Interviewer: An arginine juts from a helix in the site we are looking at, offering a positive charge beside a stretch of strands. It belongs to the target, a winged helix-turn-helix domain-containing protein from unclassified Alteromonas.

The target sequence is: MNKRTLPRQEQSTPHSIASSTLRDRQKIVEQLRKTKTNTIYFREKLGLISPAPRIKELRERGFVIATTPINARSQDGRLHRNVAEYCLISEPTTSSGECSKG

The starting design, an 88-residue minibinder, is: MTIISVSETYDPATDTLTVYFSYRRPGDGIEFPGHEILIDADGNKTNVDSEGYLRDENGRYVRVDDVDATDADLDELYRLADEVRLRR

Predicted structure:
Amino acid sequence: MNKRTLPRQEQSTPHSIASSTLRDRQKIVEQLRKTKTNTIYFREKLGLISPAPRIKELRERGFVIATTPINARSQDGRLHRNVAEYCLISEPTTSSGECSKG
Amino acid sequence: MTIISVSETYDPATDTLTVYFSYRRPGDGIEFPGHEILIDADGNKTNVDSEGYLRDENGRYVRVDDVDATDADLDELYRLADEVRLRR
Repeated sequence: MNKRTLPRQEQSTPHSIASSTLRDRQKIVEQLRKTKTNTIYFREKLGLISPAPRIKELRERGFVIATTPINARSQDGRLHRNVAEYCLISEPTTSSGECSKG
Repeated sequence: MTIISVSETYDPATDTLTVYFSYRRPGDGIEFPGHEILIDADGNKTNVDSEGYLRDENGRYVRVDDVDATDADLDELYRLADEVRLRR
């Protein structure tokens, strides 16, 4: 079990979180394309620790995401009221390649 | 409180304006990233509960259990949400 994945040390700076937030935003978009999803599900089932800041970033990038308050139970059995459930209404048409080749 | 960002979106299917805030409390440093206030067509406001977070050494959020916005925080957010609604 020696060098597991990286041929060299991490090249990122200790303060940089930019690449992980990008991946988290992509995961949120992929999930919301399938179904509306609440924050507890994002954390507990998808391992996305901070879904609300990522949703804010997506909205800044032109995604239209609606929020509905729901009641949801976390894995520890606690009932949470007014939990945010997100629904993807529309995506920006092009943050990268439009249909470059159709 | 320290407001980090304010934005809003309108959902025509429900005729609802959502105002969302990211803010930090100065005393304990807990952040509430993406706290939402919903405003319906009649002007009634609904709070969507937000969770509090601290940042670890790498700047990643670590959720803090059993932390809610205070009544004073909510009063201020409701006023700010009304200001956002009136300026749109």

How do the two meet?

Designer: Every structure and binding outcome here is computed, and none comes from a measurement. That arginine is the target's R59, which lies against binder Y20 and forms a salt bridge with binder E36. Nearby, the binder's strands cover target T67, P69 and A84, while its loops reach target R43, P53, R78 and N82. This design is our baseline, and a mutant replaces it only if predicted to bind better.

Interviewer: What does T46I, in the binder's fifth strand, do?

Designer: It is predicted to diminish binding. Binder T46 only grazes target P69, and with isoleucine there the complex has no reliable modelled arrangement. A greasier side chain might seem a good partner for a proline ring, and so slight an original contact does not explain the loss.

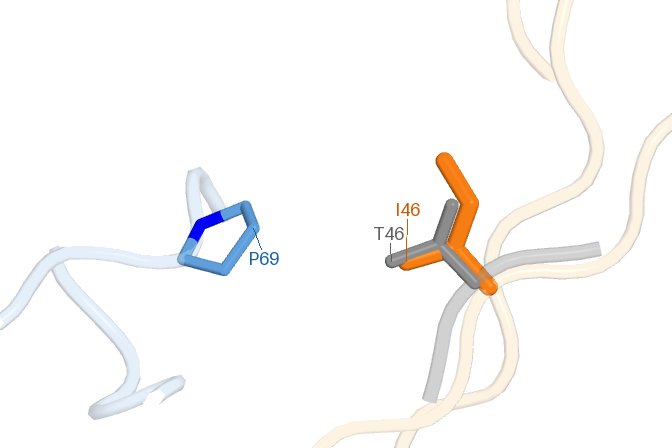
T46I is overlaid on the baseline pose near target P69, with the old side chain gray, the new one orange and target residues blue. Here and below, any dashes link polar atoms that lie close in one sampled model; the discussion ignores those that don't recur across predictions.

Interviewer: And E36N, in the fourth strand?

Designer: This substitution is predicted to destabilize the complex. Besides its salt bridge to target R59, the glutamate hydrogen-bonds to target T67 and rests against it. Asparagine is shorter and neutral, so it probably lacks both the reach and the charge for that job. The mutant cannot be placed with confidence, which leaves its own contacts unknown.

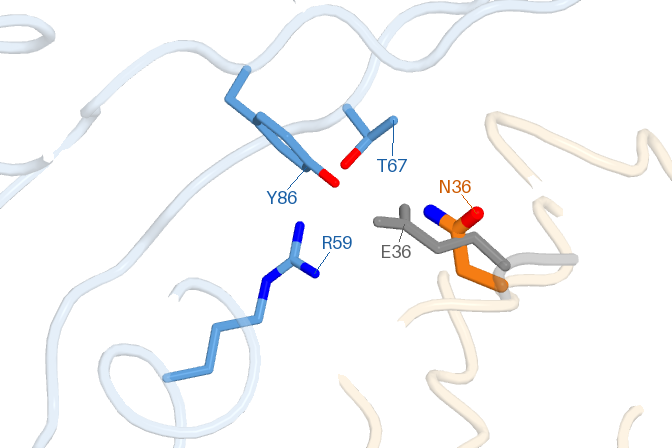
E36N is shown on the baseline pose with target R59, T67 and Y86.

Interviewer: Along the same strand, how does L38R fare?

Designer: Diminished binding is the prediction. Binder L38 lies against target P69, one nonpolar surface on another, whereas the arginine mutant finds no dependable position. A long, charged side chain may be a poor substitute beside that ring.

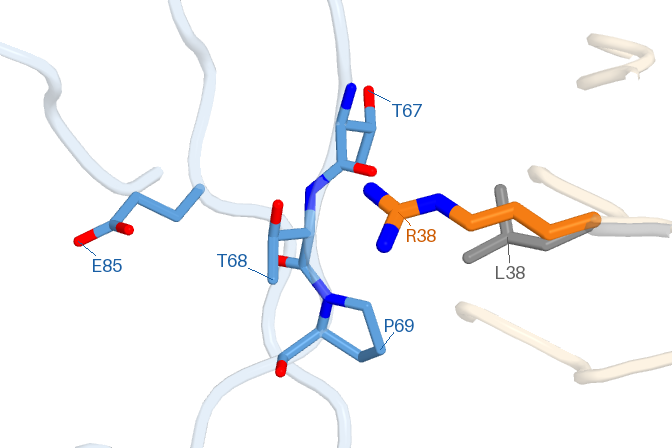
L38R is superimposed on the baseline pose beside target T67, T68, P69 and E85.

Interviewer: What about D49R, in the loop after the fifth strand?

Designer: That is predicted to destabilize the complex. Binder D49 sits against target N82, and their backbones share a hydrogen bond. Arginine could make that backbone bond in principle, yet no convincing pose emerges. I suspect the side chain, which adds bulk and reverses the charge at a site already rich in arginines.

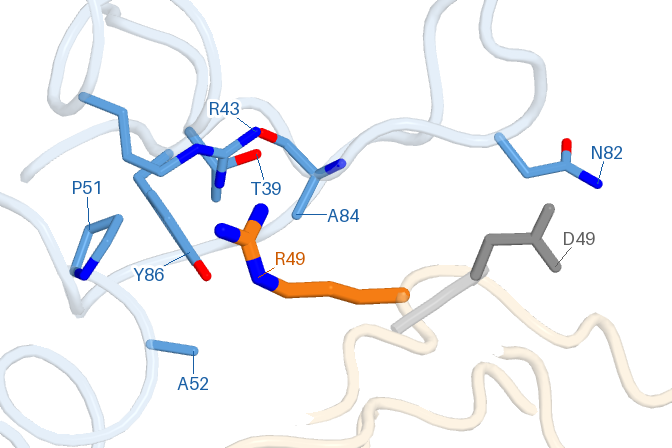
D49R is laid over the baseline pose among target residues including T39, R43, N82 and A84.

Interviewer: Back at binder position 38, what happens with L38T?

Designer: Threonine is predicted to diminish binding, and the mutant's placement is uncertain. It is shorter and more polar than leucine, so it may fail to supply the nonpolar contact with target P69. The trouble at this position evidently goes beyond arginine's charge.

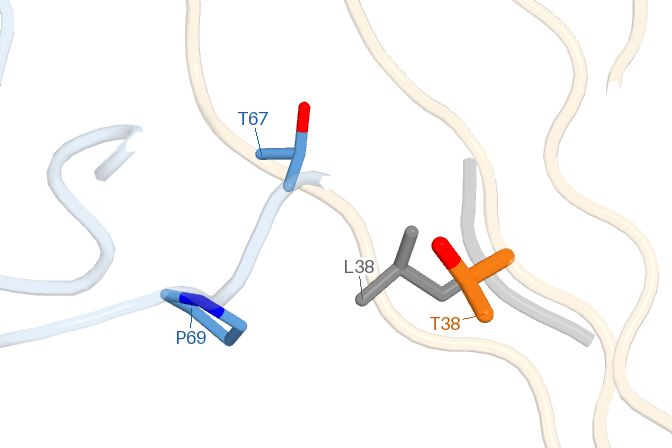
L38T appears on the baseline pose with target T67 and P69.

Interviewer: And with an aromatic ring there, L38F?

Designer: It too is predicted to destabilize the complex. Phenylalanine keeps the hydrophobic character, but leucine's fit against target P69 gives way to an unresolved pose. Taken with arginine and threonine, this suggests that leucine's size and shape matter as well as its greasiness.

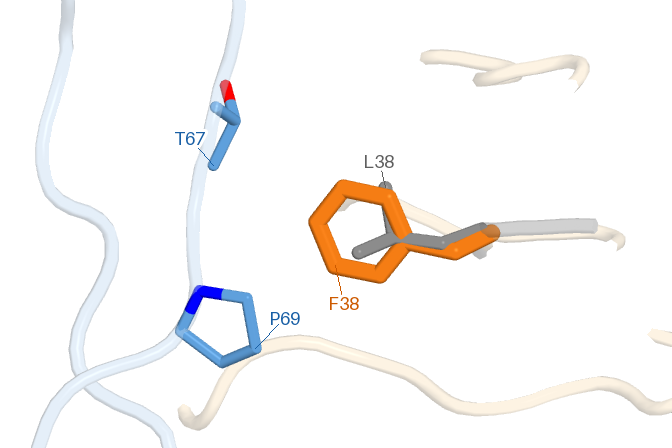
L38F is overlaid on the baseline pose next to target T67 and P69.

Interviewer: How about P33M, in the loop before the fourth strand?

Designer: Binding is predicted to diminish. Binder P33 nestles against P53 in a target helix, and the methionine mutant has no trustworthy docked position. Methionine is nonpolar too, but it does not restrain the backbone as proline does, so the loop may lose its shape.

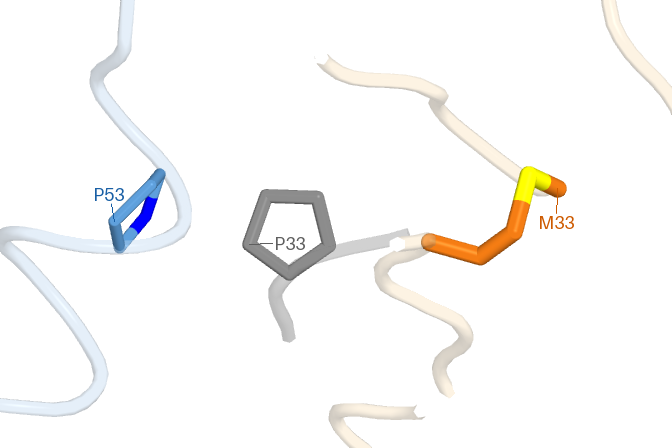
P33M is placed on the baseline pose beside target P53.

Interviewer: What does P33H do?

Designer: Histidine is predicted to destabilize the complex. Its ring is flat and polar and does not close onto the backbone, so it plausibly replaces neither proline's stiffness nor its contact with target P53. The modelled pose is too uncertain to show new contacts.

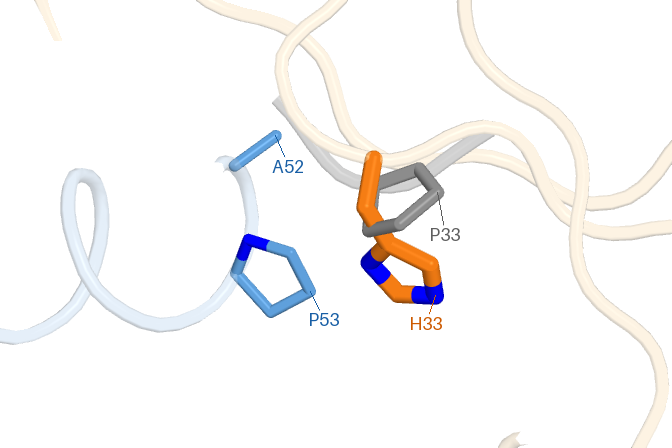
P33H is superimposed on the baseline pose with target A52 and P53.

Interviewer: And P33V?

Designer: This mutant is also predicted to diminish binding, again without a settled pose. Valine is compact and nonpolar, a reasonable match for target P53 on paper. Since three quite different replacements all lose ground, I infer that proline's hold on the backbone is what they lack. The starting design remains the baseline.

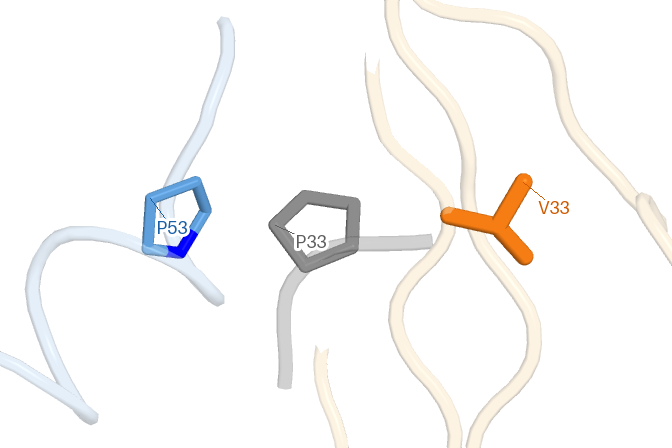
P33V is shown on the baseline pose near target P53.

Interviewer: What comes of D73E, in the binder's first helix?

Designer: It is predicted to boost binding, and it becomes the new baseline. The substitution keeps the negative charge and adds one methylene group, but neither residue makes a steady contact with the target. Elsewhere, binder Y20 now leans on target K56, while binder D65 comes near target D76, an unfavorable pairing of like charges. The added packing may help, but the contacts do not explain how position 73 brings it about.

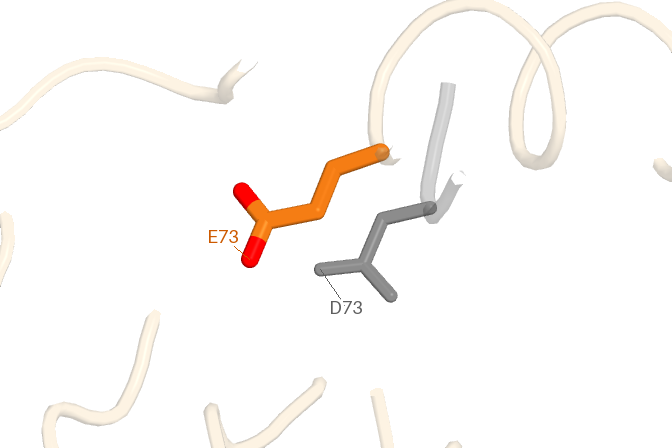
D73E is seen close up, with no target residue near enough to draw.

Interviewer: With D73E carried forward, what does V48I do in the fifth strand?

Designer: The prediction is a destabilized complex. Isoleucine touches the same target residues as valine, namely T67, P69 and A84, so its extra carbon gains no new partner. Binder D65 also loses its closeness to target D76, which should be no hardship. Valine may simply fit the patch better, though the contacts leave the cause open.

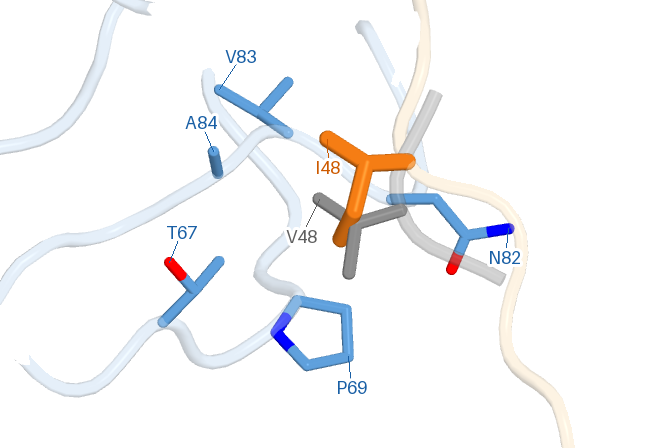
V48I is shown with target T67, P69, N82, V83 and A84.

Interviewer: How does E36Y compare with the baseline?

Designer: It is predicted to diminish binding sharply. Glutamate's salt bridge to target R59 and its hydrogen bond and packing with target T67 give way to a complex with no credible pose. Tyrosine can hydrogen-bond, but it is bulky and uncharged. With both a smaller and a larger neutral residue faring worse, the negative charge looks important, and the ring may add crowding.

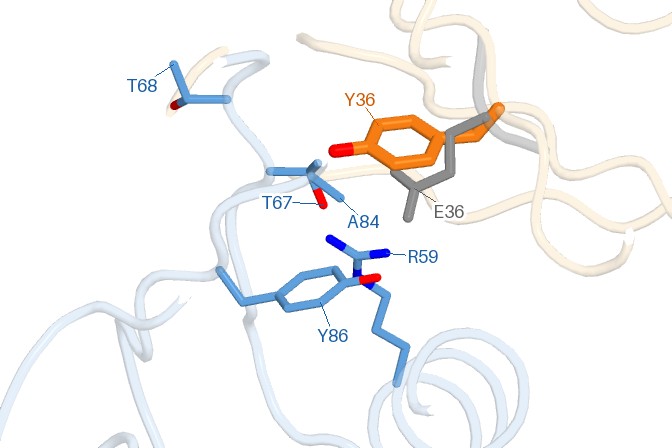
E36Y is laid onto the baseline pose among target R59, T67, T68, A84 and Y86.

Interviewer: What about P33H again, now alongside D73E?

Designer: Here too it is predicted to destabilize the complex, although this time there is a pose to read. In this baseline, binder P33 only brushes target S50, A52 and P53, and histidine keeps just the light touch on P53. Binder E51 gains packing against target R43, without rescuing the mutant. Such faint contacts at position 33 fit the idea that proline mainly shapes the loop.

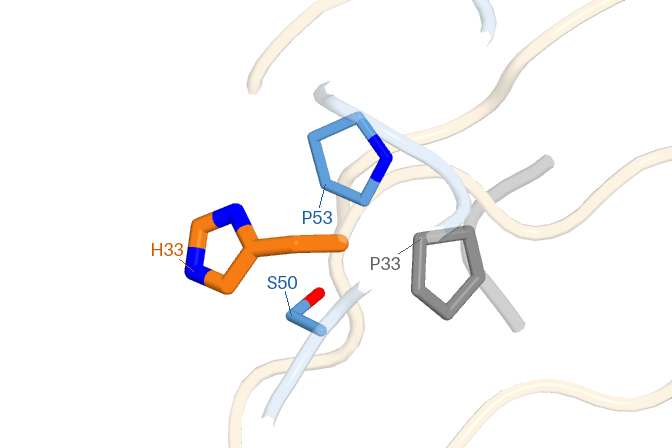
P33H is shown beside target S50 and P53.

Interviewer: And E51A, in the loop following the fifth strand?

Designer: Alanine there is predicted to diminish binding. Binder E51 forms a salt bridge with target R43, which a methyl group cannot do, and the mutant's position on the target becomes doubtful. That charge pair probably helps secure the loop.

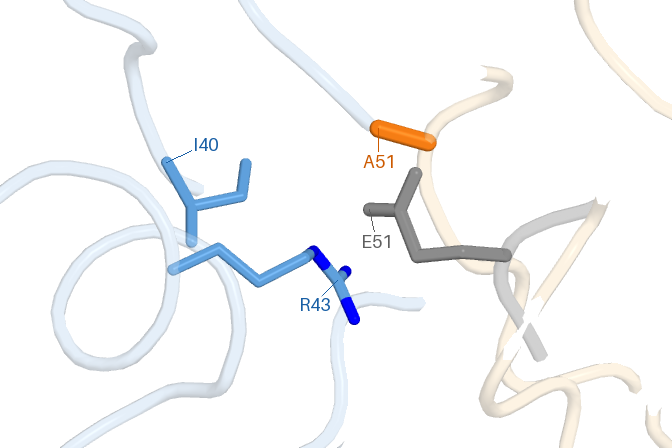
E51A is shown with target I40 and R43.

Interviewer: What happens with G34P, right after the binder's P33?

Designer: It is predicted to stabilize the complex greatly, so the baseline becomes G34P/D73E. Glycine merely skims target A52, whereas proline rests on target P53 and its backbone hydrogen-bonds to target S50. Exchanging the most flexible residue for the most constrained may hold the loop in a shape that suits this surface.

Other contacts shift as well. Binder E36 gains packing against target Y86. Binder R63 leaves the like-charged target R43 and forms a salt bridge with target D76, though it now lies near another positive residue, target R78. Binder Y53 gives up a hydrogen bond to the backbone of target I49. The benefit may therefore extend beyond the proline's own contacts.

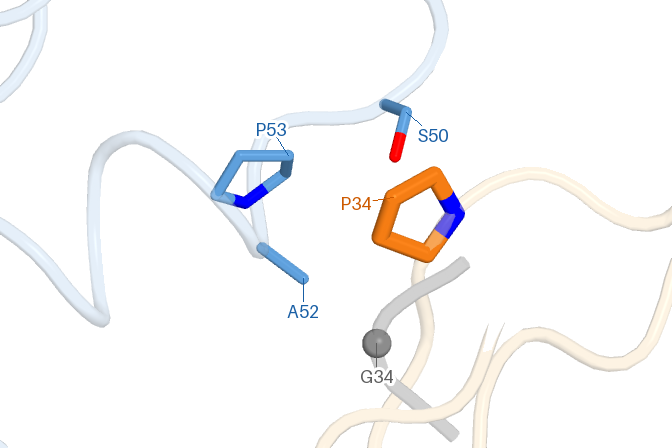
G34P is shown next to target S50, A52 and P53.

Interviewer: On that baseline, what does D49N do?

Designer: A large drop in binding is predicted. In this baseline, binder D49 hydrogen-bonds to target T39 and to the backbone of target A84, and lies against both residues. Asparagine keeps the backbone pairing with target N82 but loses those contacts, instead resting on N82 and bonding to the backbone of target R81.

Further off, binder P34 loses its bond to target S50, and binder E36 its packing against target T67 and Y86. A new salt bridge from binder D11 to target R59 does not compensate. Asparagine is nearly the same size as aspartate, so this result, together with D49R, points to a need for the carboxylate itself.

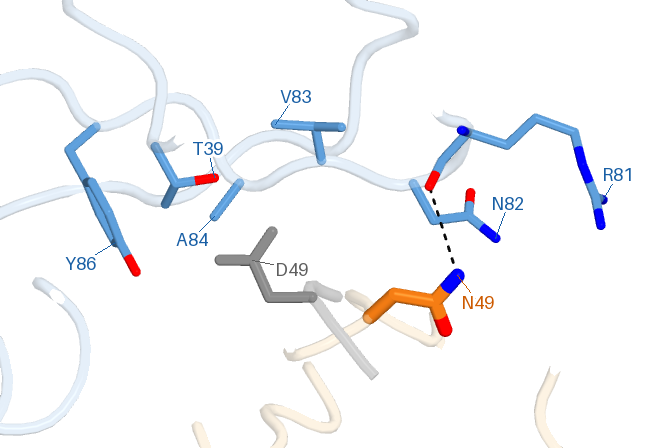
D49N is shown among target T39, R81, N82, V83, A84 and Y86.

Interviewer: Which design comes out best overall?

Designer: G34P/D73E, which is predicted to boost binding greatly over the start and has a confidently modelled interface.

Its sequence is: MTIISVSETYDPATDTLTVYFSYRRPGDGIEFPPHEILIDADGNKTNVDSEGYLRDENGRYVRVDDVDATDAELDELYRLADEVRLRR

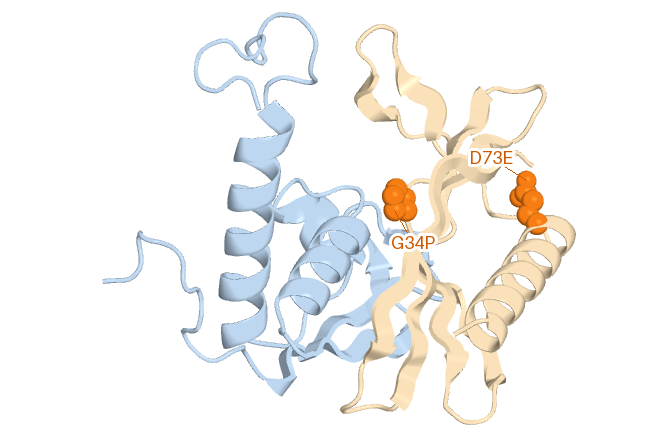
The whole final complex has the target in pale blue and the binder in pale orange, with the G34P/D73E side chains as orange spheres.

Interviewer: So what does this target want from a binder?

Designer: The predictions favor well-placed acidic side chains. Binder E36 pairs with target R59 and hydrogen-bonds to target T67 and Y86, binder D49 engages target T39, N82 and A84, and binder E51 pairs with target R43. In the final model, binder Y20 also supports target K56 and R59, and binder R63 and D65 pair with target D76 and R78 respectively, though no substitution tests those three positions.

Over the target's T67 and P69 patch, the favored binder residues are modest in size: leucine at 38, threonine at 46 and valine at 48. Near target S50 and P53, the predictions favor a stiff binder loop with prolines at 33 and 34. Glutamate is preferred at binder position 73, for reasons that remain unclear. On this evidence, avoid removing the charge at binder 36, 49 or 51, replacing the proline at 33, shortening the leucine at 38, or adding bulk against the target's strands.